Nanobody design against a DUF2922 domain-containing protein from Thermanaerovibrio

A loop phenylalanine is the landmark of this site on the Thermanaerovibrio DUF2922 domain-containing protein. It lies just past a helix, near a strand that offers both backbone hydrogen bonds and nonpolar side chains. All structures and binding outcomes here are computed predictions, not measurements.

Target sequence: MKTLRMEFSTVEGKKYSVSLPYAKDDLTEAQVRPVMELMVQKGFLAAPVNGVSGCSLVGREVNRLF

Starting nanobody, the binder: QVQLVESGGGLVQAGGSLKVSCAASGRTSSIFATAWFRQAPGKEREFVSGILWPGMTLYADSVKGRFTISRDNTKNTVSLQMDSLKPEDTAVYYCAAVVRPRGSLDDVDSYEYWGQGTQVTVSS

Structure prediction before any mutation:
């Protein structure tokens, strides 16, 4: 289980991110990029964006030493 | 611009089932995600489940396999079927929606619209 972090850039140079918890571990750029581009096209973002800037799968690991 | 009304809460015995529903009105075609949160007495409001506009569903670990979220676009309704209920599931269940998300979709602050809540009580 991981969190998918989707990052978008704005015309002002700021970054916006939307994170989906409980994402599959095996997501790829080919699967995610078209969805992000559709989010831009449909206007689901809080500020004017000029495109997608990146995506990452963020995992949480707990290494218990004691 | 979006109004949410929950229904379907009630009292049920442990091991039983209950379905809660969230009816949306207003500019519902603009909704990016609809989610269920719950709040037990003395606890903070926590994410339960969500459904995104293309149909992707999200479940908190504590309810995965027992709860099923679904959407009926003809009625503008999102429902949460809750099976194998436990006393720990007792809470006020809130429907929430977001048009323009930011941050993580399990965070209460990511949601713009909220219903008044419906009580679910699971007796042992």
């Amino acid at each position: 289980m991981k969190t998918l972090r989707m990052e978008f850039s704005t015309v002002e140079g700021k970054k916006y991110s939307v994170s989906l918890p409980y994402a599959k571990d095996d997501l790829t750029e080919a699967q995610v990029r078209p969805v992000m581009e559709l989010m831009v096209q449909k206007g689901f973002l809080a500020a004017p964006v000029n495109g997608v800037s990146g995506c990452s799968l963020v995992g949480r690991e707990v290494n218990r030493l004691f | 611009q979006v109004q949410l009304v929950e229904s379907g809460g009630g009292l049920v015995q442990a091991g039983g089932s209950l379905k809660v529903s969230c009816a949306a009105s207003g500019r519902t075609s603009s909704i990016f995600a609809t989610a269920w949160f719950r709040q037990a007495p003395g606890k903070e409001r926590e994410f339960v489940s969500g459904i995104l506009w293309p149909g992707m569903t999200l479940y908190a670990d504590s309810v995965k396999g027992r709860f099923t979220i679904s959407r009926d676009n003809t009625k503008n309704t999102v429902s949460l079927q809750m099976d194998s209920l436990k006393p720990e599931d007792t809470a006020v269940y809130y429907c929430a929606a977001v048009v323009r998300p930011r941050g993580s979709l399990d965070d209460v602050d990511s949601y713009e619209y909220w219903g008044q809540g419906t009580q679910v009580t699971v007796s042992s």

Numbering is sequential along each chain, with no antibody scheme. The binder starts with F32 (CDR1) and W53 (CDR2) against the target's phenylalanine, F44, while CDR3 follows the target strand at S17 to L20. Each round changes the binder and is compared with the best design so far.

Round 1. R100→G, in CDR3, is predicted to be damaging. The arginine lies against target F44, L45 and A46, whereas the glycine variant cannot be placed reliably. Removing the side chain probably gives up that surface and loosens CDR3.

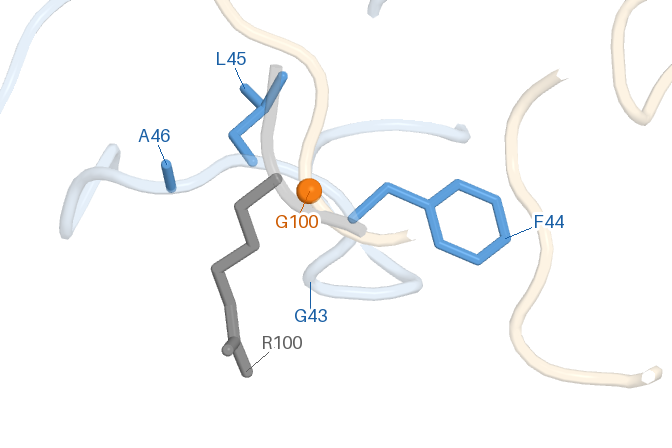
R100→G beside target G43 to A46, with the old side chain gray, the new one orange and target residues blue. Each close-up shows one of several predicted models, with close polar atoms joined by dashes; the text goes by what most predictions agree on, which may be fewer bonds.

Round 2. L105→R, also in CDR3, is predicted to be damaging. The leucine rests on target L20 and shares a backbone hydrogen bond with target S19. With arginine the binding mode is uncertain, plausibly because a charge suits this nonpolar spot poorly.

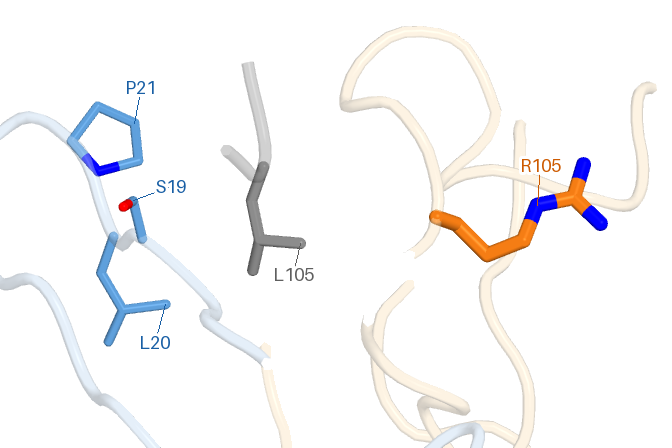
L105→R laid onto the earlier design's pose, with target S19, L20 and P21.

Round 3. L52→M in CDR2 and R102→L in CDR3 are together predicted to be damaging. L52 contacts target L20, while R102 only grazes target Y16, S17, V18 and A46. No dependable arrangement emerges for the variant, and neither change can be singled out.

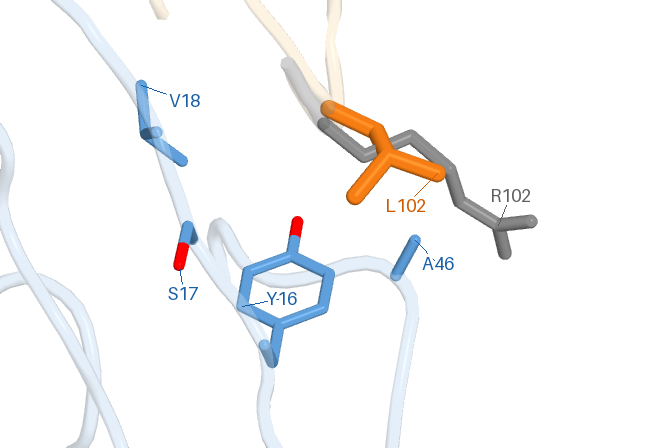
R102→L near target Y16, S17, V18 and A46.

Round 4. For F32→M in CDR1, the prediction is a damaging effect. The ring sits against target M39 and F44, and the methionine variant has no clear placement. A flexible chain may fit there less well than a flat ring.

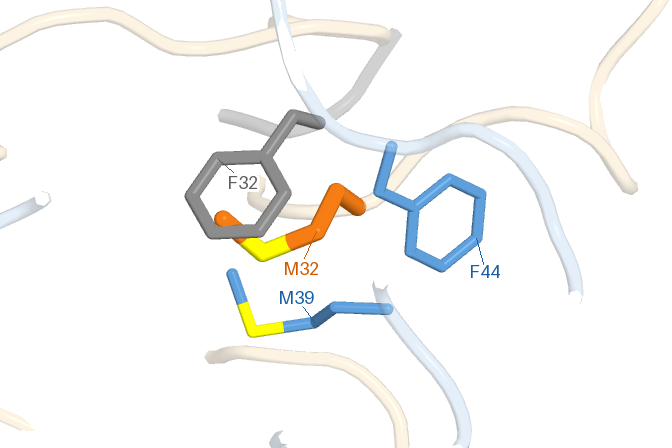
F32→M with target M39 and F44.

Round 5. R100→H is predicted to be advantageous and is carried forward. Arginine touches target F44, L45 and A46; histidine keeps F44 and A46 and adds a hydrogen bond to the F44 backbone. A compact ring with a polar edge seems to suit this loop.

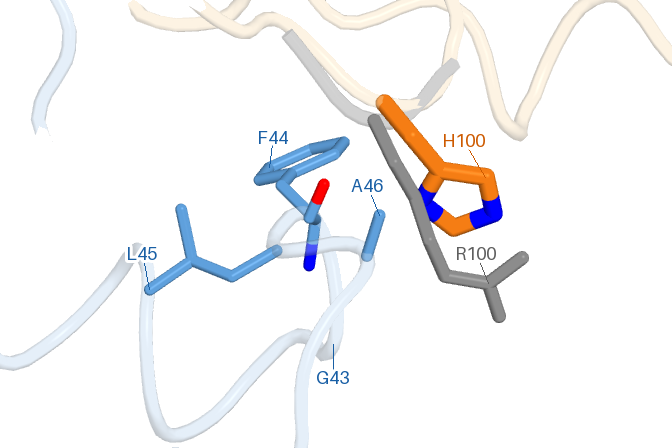
R100→H beside target G43, F44, L45 and A46.

Round 6. P101→A, next along CDR3, is predicted to be advantageous and joins H100 in the best design so far. Like proline, alanine contacts target V18 and hydrogen-bonds through its backbone to target Y16. It trades packing against target F44 for backbone hydrogen bonds with F44 and A46, probably helped by an amide hydrogen that proline lacks. Binder H100 gives up its hydrogen bond and packing with F44 and meets target L45, while binder R102 shifts from target Y16 to A46.

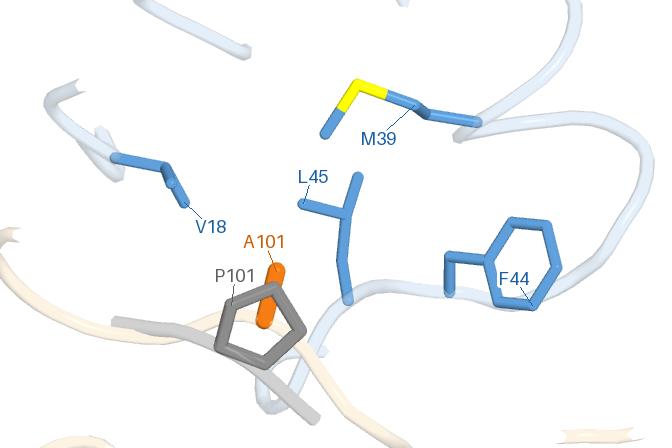
P101→A with target V18, M39, F44 and L45.

Round 7. F32→I is predicted to be severely damaging. Phenylalanine spans target M39 and F44, but with isoleucine the model settles on no trustworthy complex. A shorter, branched side chain presumably replaces the ring poorly.

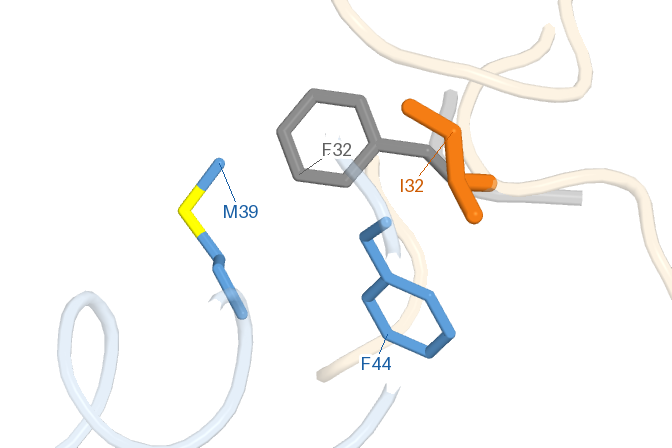
F32→I with target M39 and F44.

Round 8. A larger ring, F32→W, is predicted to be damaging. Tryptophan meets target M39 and F44 just as phenylalanine does, and binder H100 regains F44. The contacts do not explain the loss, though size may matter.

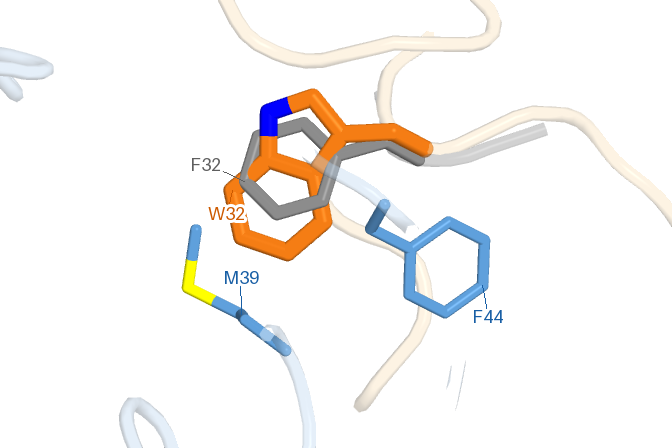
F32→W with target M39 and F44.

Round 9. The model predicts that I31→M, in CDR1, is damaging. Both side chains merely brush target F44, and binder H100 again picks up F44. Nothing in these contacts accounts for the result.

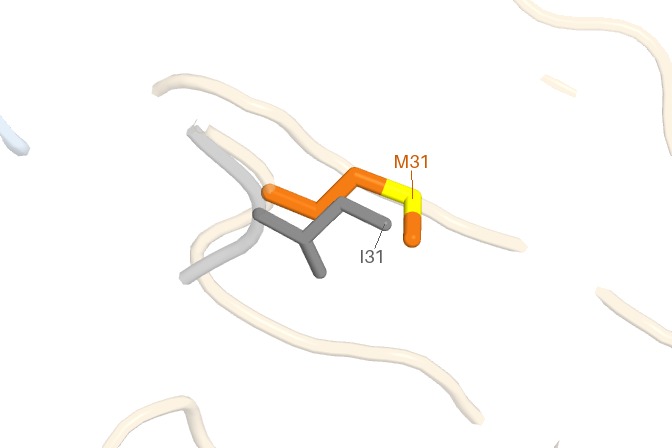
I31→M, with no target residue close enough to be drawn.

Round 10. M56→H in CDR2 with S104→L in CDR3 is predicted to be severely damaging. Position 56 loses its faint contact with target L20, while position 104 goes from skimming target S19 and P21 to resting on them. Binder L105 gains target V18 and binder D106 gains target Y22, but framework A60 and D61 leave Y22, and framework K64 leaves target M1. Those losses may outweigh the gains, though neither change is isolated.

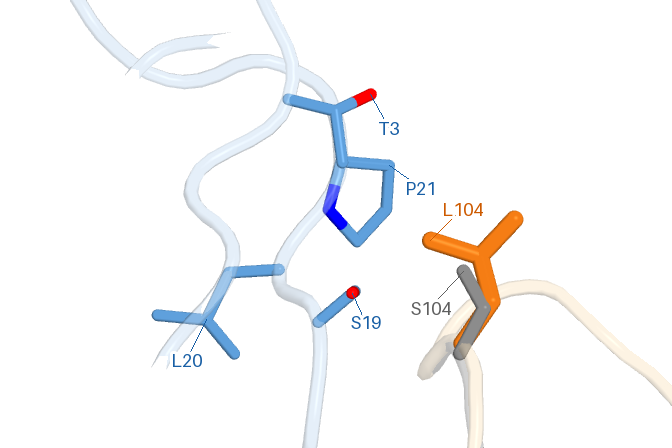
S104→L with target T3, S19, L20 and P21.

Round 11. H100→I and D106→L, both in CDR3, are predicted to be severely damaging as a pair. H100 lies against target L45 and A46, and D106 against target P21. With both made nonpolar, the binder's position is unresolved, and either change could be responsible.

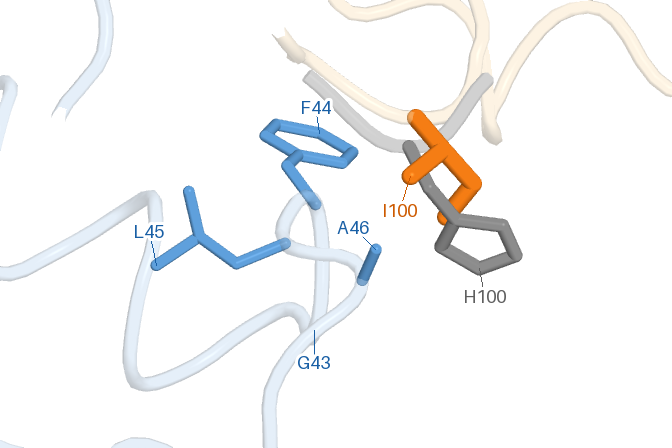
H100→I beside target G43 to A46.

Round 12. Combining V99→F and H100→N in CDR3 is predicted to be damaging. Position 99 stays at the fringe of target F44. Asparagine keeps histidine's contacts with target L45 and A46 and adds a hydrogen bond to the target G43 backbone, so the contacts leave the decline unexplained.

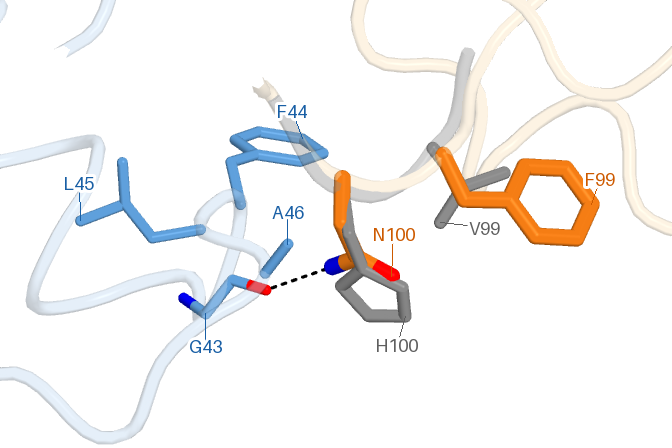
V99→F and H100→N beside target G43 to A46.

Round 13. L58→Y and Y59→V, in CDR2, are jointly predicted to be advantageous, and both are kept. L58 by now only skirts target P21 and Y22, whereas tyrosine settles against target L20 and P21. Position 59 remains marginal to target Y22. Binder L105 gains target V18, and binder K64 loses target M1. The broad ring is a plausible source of the gain, but it is not tested alone.

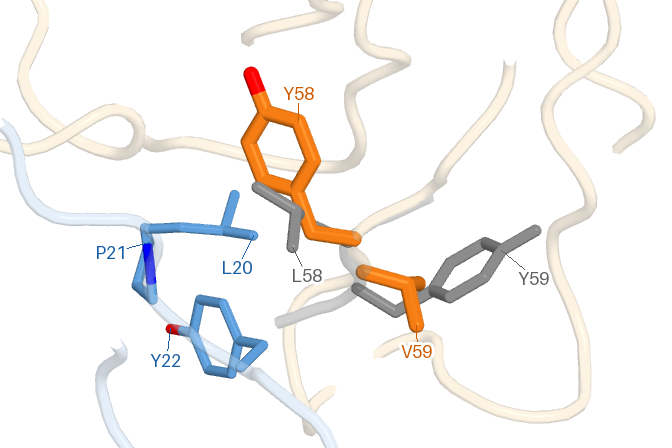
L58→Y and Y59→V with target L20, P21 and Y22.

Round 14. L105→D is predicted to be severely damaging. Leucine now covers target V18 and L20 alongside its backbone bond to target S19, while the aspartate variant finds no convincing fit. As with arginine, putting a charge against nonpolar residues is the likely cost.

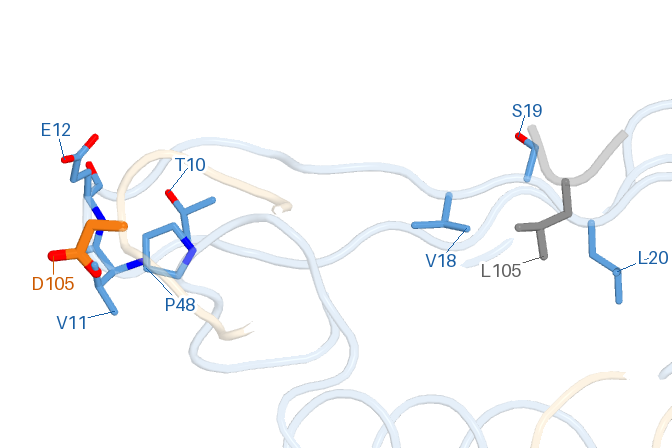
L105→D laid onto the earlier design's pose, with target residues including V18, S19 and L20.

Round 15. For L105→W, the predicted effect is severely damaging. Tryptophan keeps leucine's contacts and also presses against target M6, S19 and M39, and binder H100 regains target F44. However, binder L52 loses target L20 and binder A101 loses target V18, suggesting that the bulky ring crowds out its neighbours.

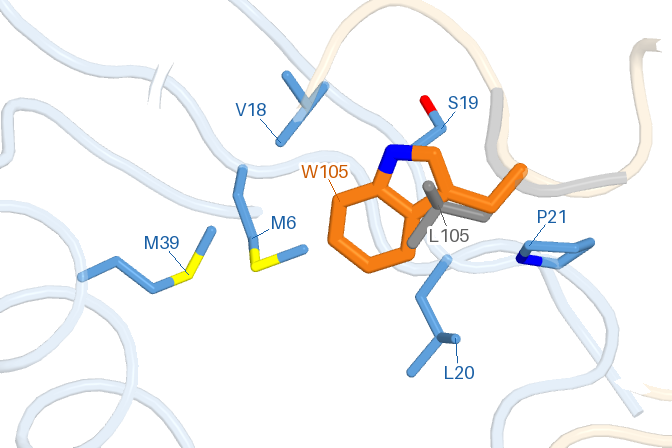
L105→W with target M6, V18, S19, L20, P21 and M39.

Round 16. L105→S is predicted to be severely damaging. The backbone bond to target S19 survives, but contact with target V18 and L20 disappears, and binder Y58 leaves target P21. Serine appears too small and polar to cover this patch.

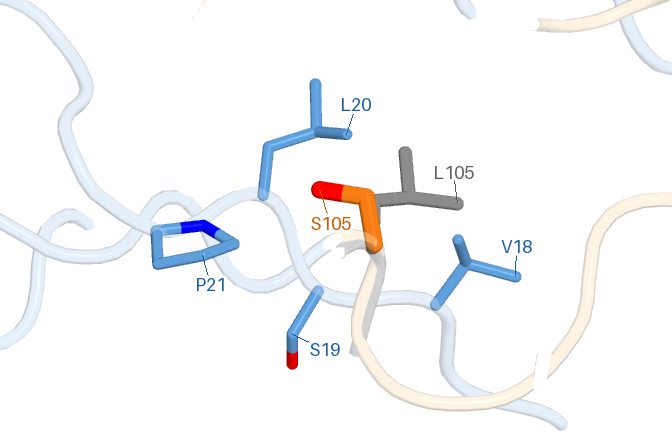
L105→S with target V18 to P21.

Round 17. Together, F32→I and Y58→T are predicted to be severely damaging. Isoleucine retains the ring's contacts with target M39 and F44, and threonine adds target Y22 to tyrosine's L20 and P21. Binder W53 loses target V35 and M39, while binder P54, M56 and H100 gain target V35, L20 and F44 respectively. F32→I alone fares badly in round 7, so it may be enough to explain this result.

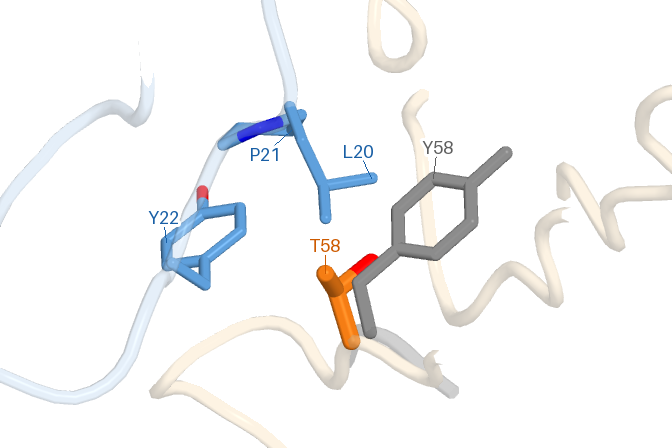
Y58→T with target L20, P21 and Y22.

The best design overall comes from round 13 and carries L58→Y, Y59→V, R100→H and P101→A. It is predicted to be far better than the start, with a confidently modelled interface.

Final sequence: QVQLVESGGGLVQAGGSLKVSCAASGRTSSIFATAWFRQAPGKEREFVSGILWPGMTYVADSVKGRFTISRDNTKNTVSLQMDSLKPEDTAVYYCAAVVHARGSLDDVDSYEYWGQGTQVTVSS

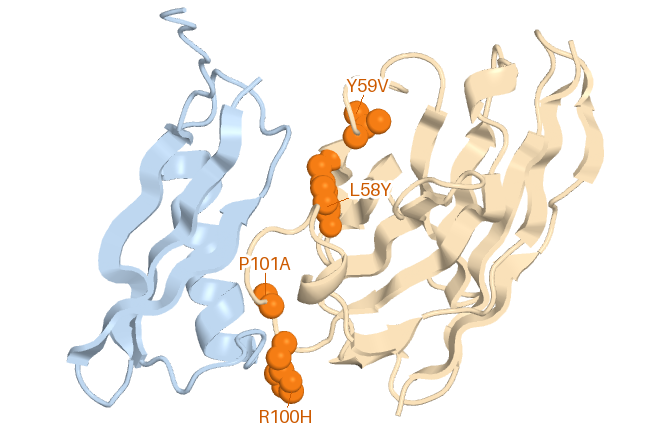
The final complex, with the target pale blue, the binder pale orange and side chains that differ from the start as orange spheres.

The predictions favor a binder that pairs its CDR3 backbone with the target and surrounds those bonds with well-sized nonpolar side chains. Target M39 and F44 prefer phenylalanine at binder position 32 to methionine, isoleucine or tryptophan, with binder W53 covering the adjoining helix from V35 to K42. The target loop at F44 to A46 favors histidine at 100, and alanine over proline at 101, where the backbone can bond to it.

Along the target strand, binder G103 and L105 hydrogen-bond to S19. Position 105 calls for leucine's moderate, nonpolar bulk against target V18 and L20, and the predictions disfavor charged, small polar or much larger replacements. Binder L52 and Y58, the latter introduced with V59, complete the cover over target L20 and P21, while framework F47, A60 and D61 meet target Y22. Extra contacts that come at the expense of established ones are best avoided, since such variants are predicted to do worse in rounds 10, 15 and 17.